Antibody side chains at the surface of a bacterial dUTPase

The surface we are looking at is mostly loops, with a piece of helix and short stretches of strand, and it carries several arginines. It belongs to a bacterial deoxyuridine 5'-triphosphate nucleotidohydrolase, or dUTPase, and our binder is an antibody Fv. None of these antibodies has been made or assayed, so every structure and outcome is a prediction.

Here is the target: MPHYASAGAAGADLRARLEGPVVLQPGERVMIGTGVRLEIPLGYEGQVRPRSGLAVRQGITVLNSPGTIDSDYRGEVRVPLINLGSEPVTIEPRMRIAQLVITPVPTIVFVPETEISRTDRGDGGFGSTGLR

And here is our starting design: VH: QVQLQESGPGLVKPSQTLSLTCSFSGFSLSDGSYELGWIRQPSGKGLEWLAYISGLDVAVYNPSLKSRLTISKDTSKNQVSLKITSVTAADTAVYFCARAFDDYFEYWGQGTLVTVSS VL: DIQMTQSTSSLSASVGDRVTITCRASQRIGENLAWYQQKPGKAVKLLIYYADMLHSGVPSRFSGSGSGTDYTLTISSLQQEDFATYFCQQAKSLPVTFGQGTKLEIK

Here is the predicted structure of the unmutated complex.
């Protein structure tokens, strides 16, 4: 059963919610649930990042790293794992499969660039720039 | 049934290289699910992790000892070896090999005593 | 490095007693803790991993609890074969580190 956890600024382990071991063959991918649901504060996002040890020692990473979890998402956090190594790897129940980091999301405004004079390769001409 | 057995020289002189071998059966390191590692225990003292090696030949070392350690595996012989260079009396200990998963050591050998003495 | 402290180096109890052994981490380690049993001249045995998960074949009288920095191993009804030294180990970060051990002596 998935459970809710408070969103925070600190990283946390995400663990495999499995009824039994799952073998991941080289090149194979699998979506694994974590049993965790989040209430992320407005202005923040969750990021699902690979575990460095799992990646380096077993060749397992998160397929869409970093995975982004918007502040309004309430579903179970799921982790798409891929085996980029040369050997099969077994994912065990409760094994640490990813890391969750909560980070601020700044609001930005994209400003269309106005047309500017095309001038220099070096010191050849004059130009002016407007940025919007 | 998982089995691990350490073998080593028993006695090593200071400044020499200590070589240890772990022979294992009942599992395969080549399937990538496990690491095999070395832990030591000086007499009457606590346990110290030294190194482990994965099925992908990725070796990881305790930083305090990294300059003196080399771990390697021979998958065809089901063996993992550890070398410790420039030994001193401080390296006198019982040396265990153990199978690791998720940084826990699930199965251990009985250990082999190595004494460093002149 | 994360230091693991077992403040009690030795403790005595009788068969049938409930025994607790404590372990403290120098920083938060969450569920990343294991307990091991060591008897002289024998292979070390993993008892508990993930702080509270019994390893295969370990009697149910053993249990683990705790989170954060403070952890306990409990033996609910001590048996003659439980005479041993018990070590905790953190698995949060490398290098993995062990407590100094608590020797359990049976009266």
């Amino acid at each position: 059963m998935p459970h809710y956890a408070s969103a925070g600024a600190a990283g946390a382990d995400l663990r495999a919610r499995l009824e039994g071991p799952v073998v991941l063959q080289p090149g194979e991918r699998v979506m694994i649930g974590t049993g965790v649901r989040l209430e992320i504060p407005l202005g923040y996002e969750g990021q699902v990042r690979p575990r460095s040890g799992l990646a380096v020692r077993q060749g397992i990473t998160v397929l869409n790293s970093p995975g982004t979890i918007d502040s309004d998402y309430r579903g179970e956090v799921r982790v798409p794992l891929i085996n980029l190594g040369s050997e099969p790897v077994t994912i065990e129940p409760r094994m640490r499969i990813a890391q969750l980091v909560i980070t601020p999301v700044p609001t930005i405004v994209f400003v269309p660039e106005t047309e500017i004079s095309r001038t220099d390769r070096g010191d050849g001409g004059f130009g002016s720039t407007g940025l919007r | 049934q998982v089995q691990l057995q350490e073998s080593g020289p028993g006695l090593v002189k200071p400044s020499q290289t200590l070589s240890l071998t772990c022979s294992f059966s009942g599992f395969s390191l080549s399937d990538g699910s496990y690491e095999l590692g070395w832990i030591r225990q000086p007499s009457g003292k606590g346990l110290e992790w030294l190194a482990y090696i994965s099925g992908l030949d990725v070796a990881v070392y305790n930083p305090s000892l990294k300059s003196r350690l080399t771990i390697s595996k021979d998958t065809s012989k089901n063996q993992v070896s550890l070398k410790i260079t420039s030994v001193t009396a401080a390296d006198t200990a019982v040396y265990f090999c153990a199978r690791a998963f998720d940084d826990y050591f699930e199965y251990w050998g009985q250990g082999t005593l190595v004494t460093v003495s002149s | 490095d994360i230091q693991m402290t077992q403040s009690t180096s030795s403790l005595s109890a009788s068969v049938g007693d409930r025994v607790t052994i404590t372990c403290r981490a120098s920083q938060r380690i969450g569920e990343n803790l294991a307990w091991y049993q060591q008897k002289p001249g024998k292979a070390v045995k993993l008892l508990i991993y993930y702080a509270d998960m019994l390893h295969s074949g370990v009697p149910s009288r053993f249990s683990g609890s705790g989170s954060g920095t403070d952890y306990t191993l409990t033996i609910s009804s001590l048996q003659q074969e439980d005479f041993a030294t018990y070590f905790c180990q953190q698995a949060k970060s490398l290098p993995v580190t062990f407590g100094q051990g608590t020797k359990l002596e049976i009266k």

HC and LC mark the antibody's heavy and light chains, each numbered sequentially, and residues without a chain label belong to the target. We compare each variant with the parent, meaning the best design so far.

We begin with HC V60Y and LC N32Y, a pair disfavored by the calculation. In the parent, HC Val60 rests against Arg57, and LC Asn32 hydrogen-bonds to Asp13, Arg15 and Arg96. The variant cannot be placed reliably on the target, and we cannot tell which tyrosine is responsible.

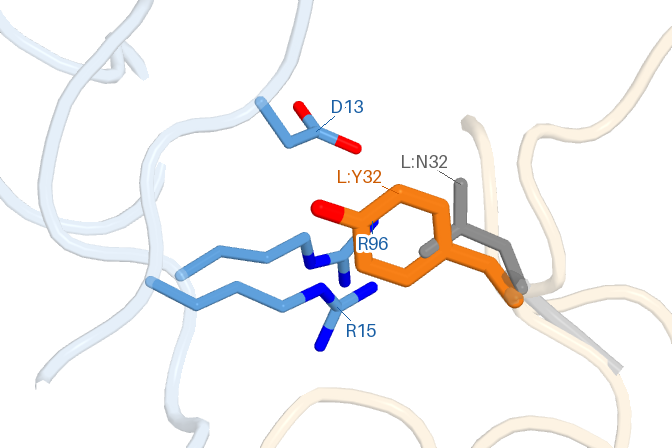
LC N32Y, laid onto the parent's pose near Asp13, Arg15 and Arg96, with the old side chain gray, the new one orange and target residues blue. Throughout, dashed lines are the polar contacts of just the one model drawn; the text follows the consensus of the predictions, so the two can differ.

The swap HC E35D is favored, and this variant becomes the parent. Like the glutamate, the aspartate forms a salt bridge with Arg57 and a hydrogen bond with Gln58. Nearby, HC Gly32 gains a backbone hydrogen bond with Pro88, while HC Tyr52 loses its hydrogen bond to Arg57. The shorter acid may let its loop settle closer.

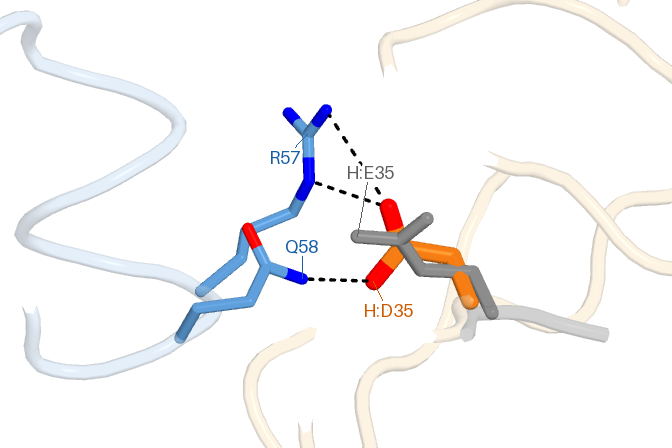
HC E35D beside Arg57 and Gln58.

With LC L94I, the variant is strongly disfavored. The leucine only grazes Arg57, yet its isomer leaves us without a trustworthy model of the complex. The contacts do not explain this.

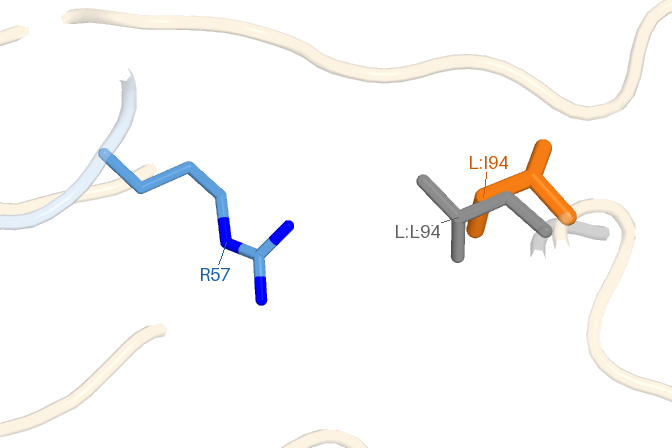
LC L94I near Arg57.

Next comes LC N32D, which the calculation favors, so we carry it forward. Hydrogen bonds to Arg15 and Arg96 become salt bridges, with little change in shape. The new charge sits close to Asp13, but two arginine partners apparently outweigh that repulsion.

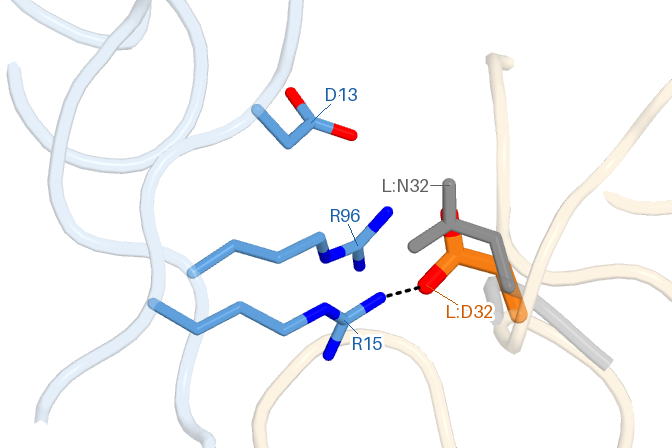
LC N32D among Asp13, Arg15 and Arg96.

At the same position, LC D32Y is heavily disfavored. It removes the acid that bridges Arg15 and Arg96, and no dependable binding arrangement emerges. A large neutral ring probably fits poorly here, in keeping with our earlier tyrosine pair.

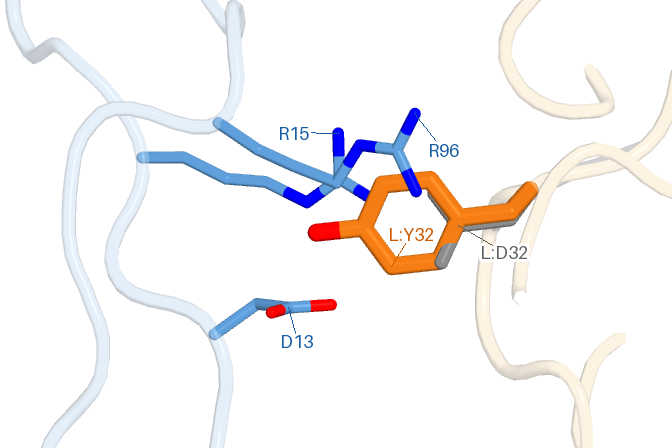
LC D32Y, laid onto the parent's pose, with Asp13, Arg15 and Arg96.

In the first heavy-chain loop, HC G32P is strongly disfavored. Proline touches Gln58, Glu87, Pro88 and Val89, and its backbone bonds to Gln58. However, glycine's backbone bond with Pro88 disappears, and HC Leu56 loses contact with Gly85. Touching more of the target need not improve a design.

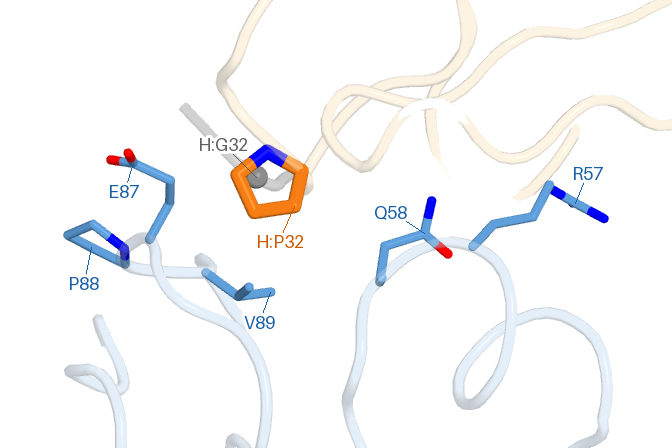
HC G32P with Gln58, Glu87, Pro88 and Val89.

Pairing HC L56N with LC D52Q gives a disfavored variant. HC Leu56 lies against Gln58, Gly85 and Ser86, and asparagine trades that packing for hydrogen bonds to Gln58 and Ser86. Meanwhile, Arg94 loses both its salt bridge to LC Asp52 and its hydrogen bond to LC Tyr50. The missing charge is a plausible cause, but the swaps are not separated.

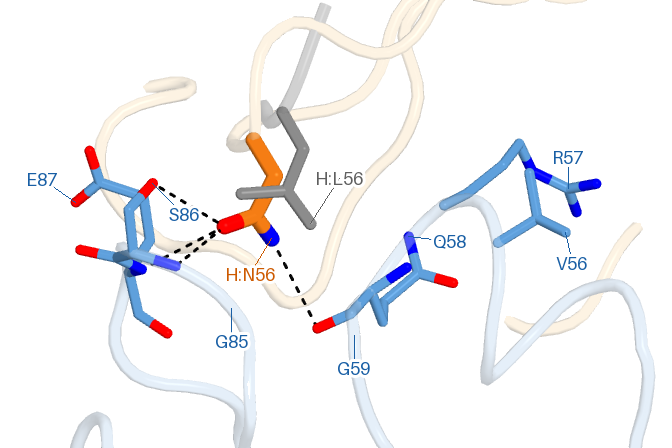
HC L56N near Gln58, Gly85 and Ser86.

Together, HC S30F and HC L56Q are neither favored nor disfavored, and we keep the parent. Phenylalanine leans on Glu87, which serine hardly reaches. Glutamine retains packing against Gln58 and Gly85 and adds hydrogen bonds to Gln58, Ser86 and Glu87, while HC Val58 loses touch with Arg57. Perhaps the new bonds merely repay the cost of taking polar groups out of water.

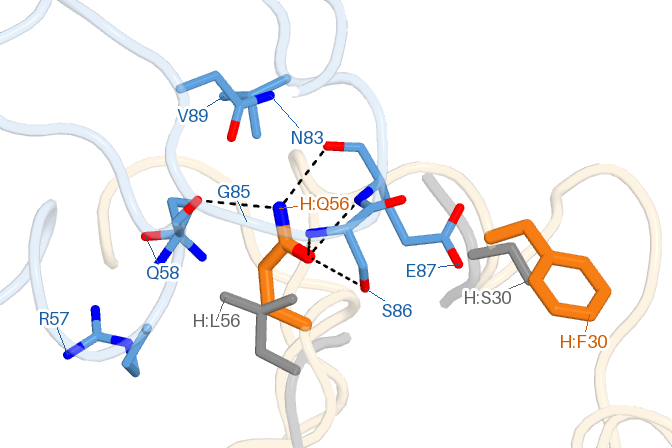
HC L56Q and HC S30F with Gln58, Gly85, Ser86 and Glu87.

Now take HC G32Q with HC L56I, which the calculation disfavors. Glutamine keeps the backbone bond with Pro88 and adds bonds to the backbones of Gln58, Ser86 and Glu87. Isoleucine sits against Arg57, giving up leucine's contacts with Gln58, Gly85 and Ser86. Either swap could carry the cost.

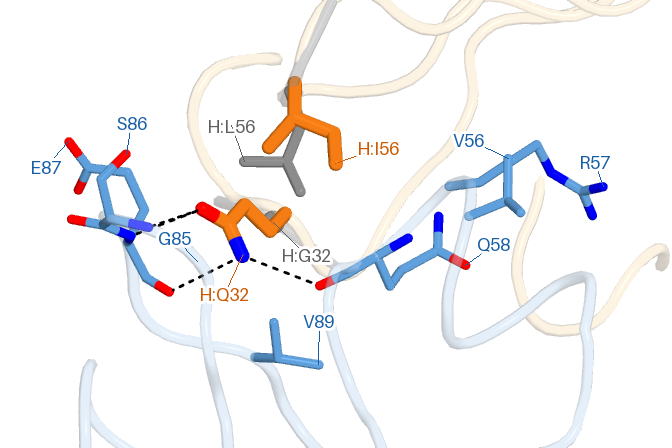
HC G32Q and HC L56I with Arg57, Gln58, Gly85, Ser86 and Glu87.

On the light chain, LC E31D is disfavored. Glutamate forms salt bridges with Arg15 and Arg94, whereas aspartate holds only Arg94. The charge is unchanged, so reach seems to be what matters.

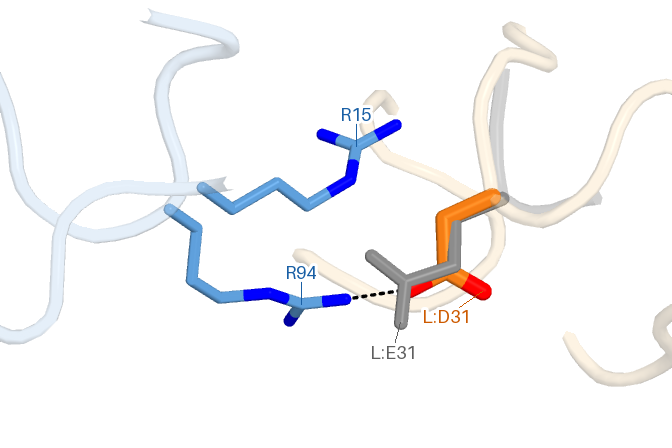
LC E31D with Arg15 and Arg94.

Combining HC S54Q and LC Y50W is disfavored by a wide margin. In the parent, HC Ser54 hydrogen-bonds to the backbone of Arg57, and LC Tyr50 lies against Arg94. Both replacements are larger and may crowd these arginines, but without a credible model of the complex we cannot single out either.

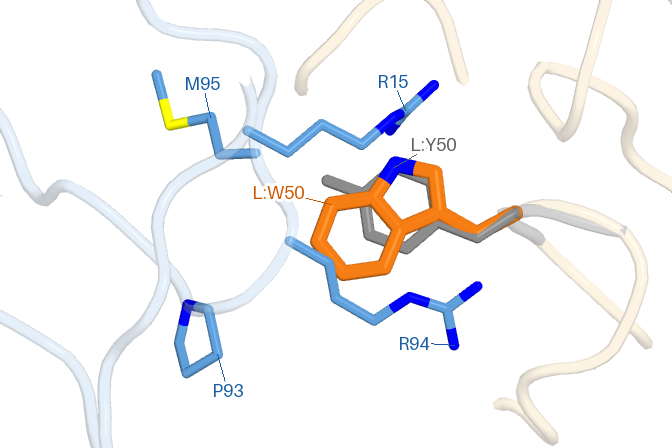
LC Y50W, laid onto the parent's pose, with Arg15, Pro93, Arg94 and Met95.

We turn to LC E31Y, and the calculation strongly disfavors it. Tyrosine cannot replace the salt bridges to Arg15 and Arg94, and the antibody's placement becomes uncertain. Taken with the aspartate result, this suggests a need for both charge and length.

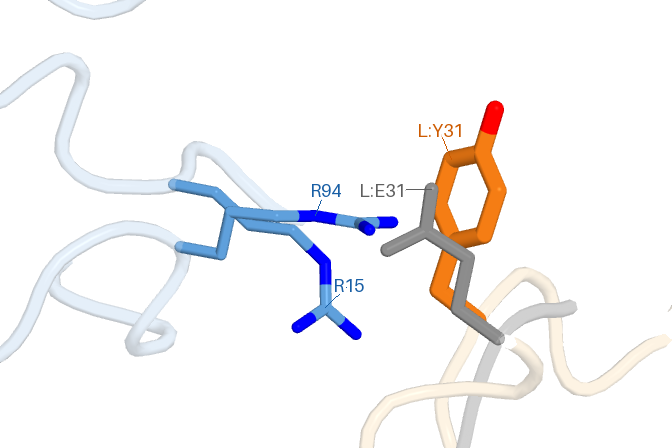
LC E31Y with Arg15 and Arg94.

The variant carrying LC K92N is disfavored. Lysine pairs with Asp13, which asparagine only brushes, and LC Glu31 also loses both its salt bridges. The lysine may therefore help organize a wider network of charges.

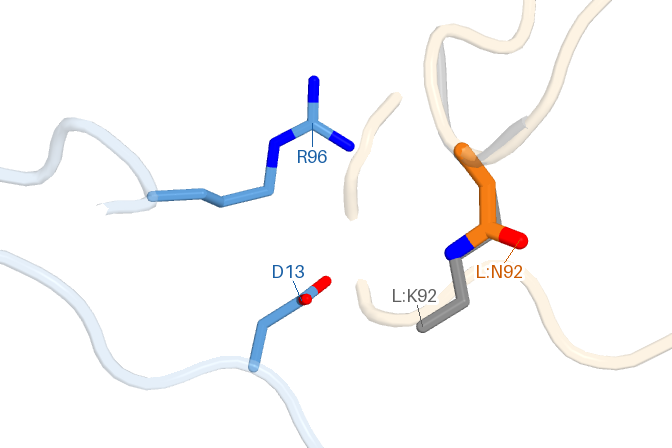
LC K92N near Asp13 and Arg96.

HC L36V together with HC E106Q is favored, and both swaps pass into the parent. Neither position makes lasting contact with the target, before or after. HC Asp35 stops packing against Arg57 but keeps its salt bridge. These contacts do not account for the gain, and neither swap can take the credit alone.

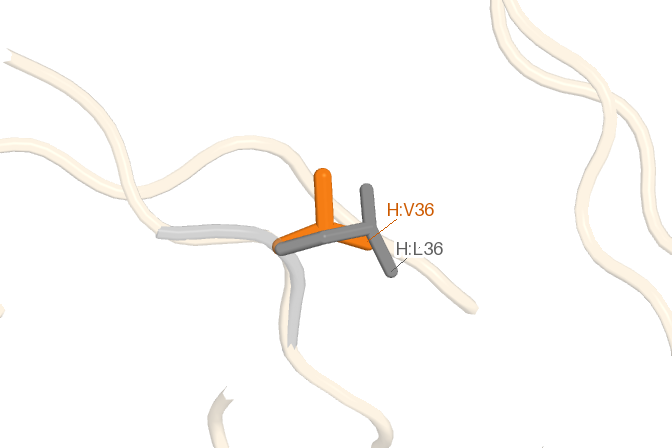
HC L36V, with no target residue close enough to draw.

On this parent we revisit HC G32P, and it is disfavored. Proline again exchanges the backbone bond with Pro88 for one with Gln58. HC Leu56 picks up Arg57 but leaves Gly85 and Ser86, so the disturbance appears to extend to the neighboring loop.

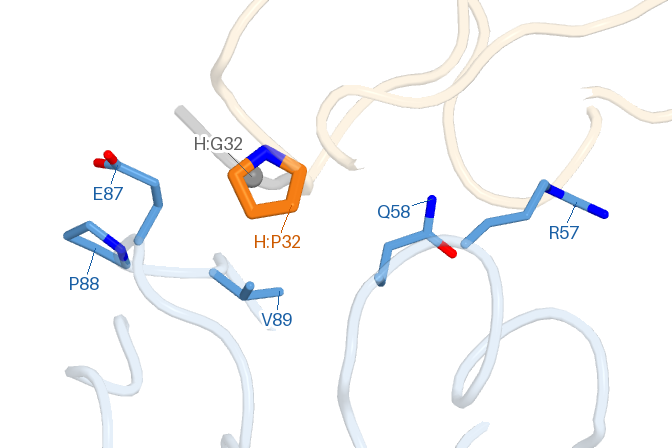
HC G32P with Arg57, Gln58, Glu87, Pro88 and Val89.

In the third light-chain loop, LC A91W is heavily disfavored. The backbone bond to Arg96 survives, the ring reaches Arg57, and the third heavy-chain loop gains contacts. But HC Asp35 loses Gln58, HC Leu56 loses Ser86, and HC Val58 loses Arg57. The bulky ring probably shifts how the heavy chain sits.

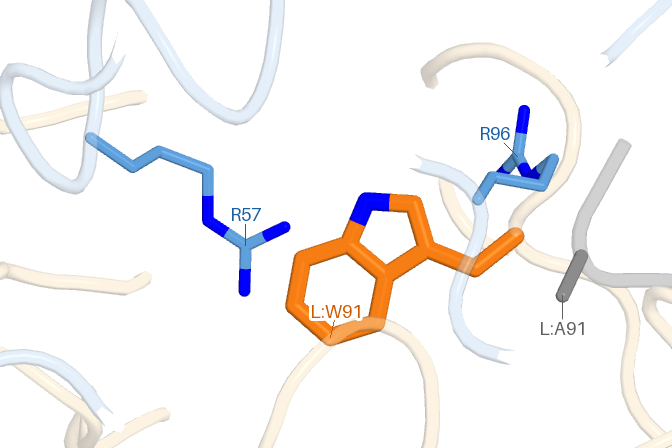
LC A91W with Arg57 and Arg96.

Consider HC G32F, which the calculation strongly disfavors. The backbone bond with Pro88 remains, and the ring lies against Gly85, Ser86 and Glu87, while HC Leu56 loses Gly85 and Ser86. Every variant replacing this glycine loses that leucine's contact with Gly85, though one also replaces the leucine. The two positions may compete for room.

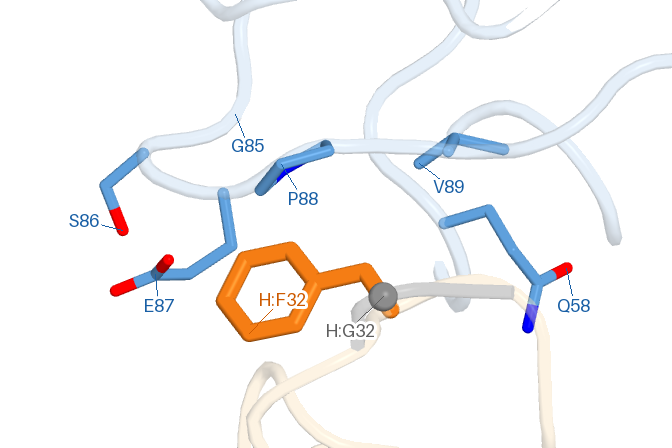
HC G32F with Gly85, Ser86, Glu87 and Pro88.

The best design overall carries HC E35D, HC L36V, HC E106Q and LC N32D. The calculation strongly favors it over the start, and its interface is predicted with moderate confidence.

Here is its sequence: VH: QVQLQESGPGLVKPSQTLSLTCSFSGFSLSDGSYDVGWIRQPSGKGLEWLAYISGLDVAVYNPSLKSRLTISKDTSKNQVSLKITSVTAADTAVYFCARAFDDYFQYWGQGTLVTVSS VL: DIQMTQSTSSLSASVGDRVTITCRASQRIGEDLAWYQQKPGKAVKLLIYYADMLHSGVPSRFSGSGSGTDYTLTISSLQQEDFATYFCQQAKSLPVTFGQGTKLEIK

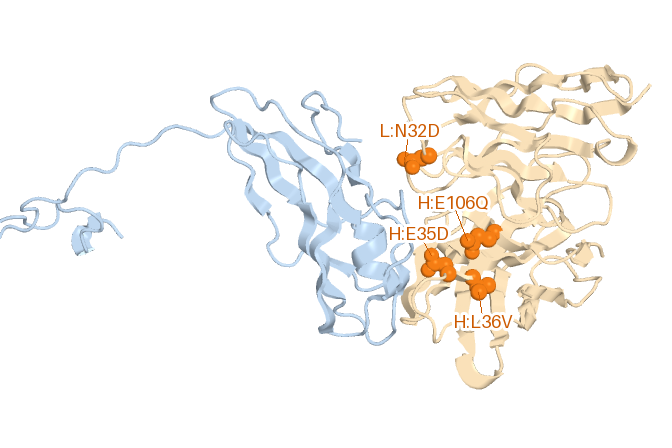
The final complex, with the target pale blue, the binder pale orange and side chains that differ from the start as orange spheres.

So what does this target want? Above all, the predictions favor well-placed acids facing its arginines. LC Asp32 bridges Arg15 and Arg96, LC Glu31 spans Arg15 and Arg94, and HC Asp35 meets Arg57. Length counts, with the longer acid preferred at LC 31 and the shorter at HC 35. LC Lys92 supplies the opposite charge for Asp13. In the model, HC Asp102 and HC Asp103 between them engage Arg51, Arg57 and Arg96, and LC Asp52 engages Arg94, although no variant isolates these three acids.

Around those charges, the predictions favor keeping HC Gly32 and LC Ala91 small, with their backbones bonding to Pro88 and Arg96. HC Leu56 covers Gln58, Gly85 and Ser86, where glutamine may also serve, and LC Leu94 is preferred to isoleucine for reasons we cannot see. They argue against replacing the light chain's bridging acids with aromatic rings, and against adding bulk that makes new contacts at the expense of existing ones.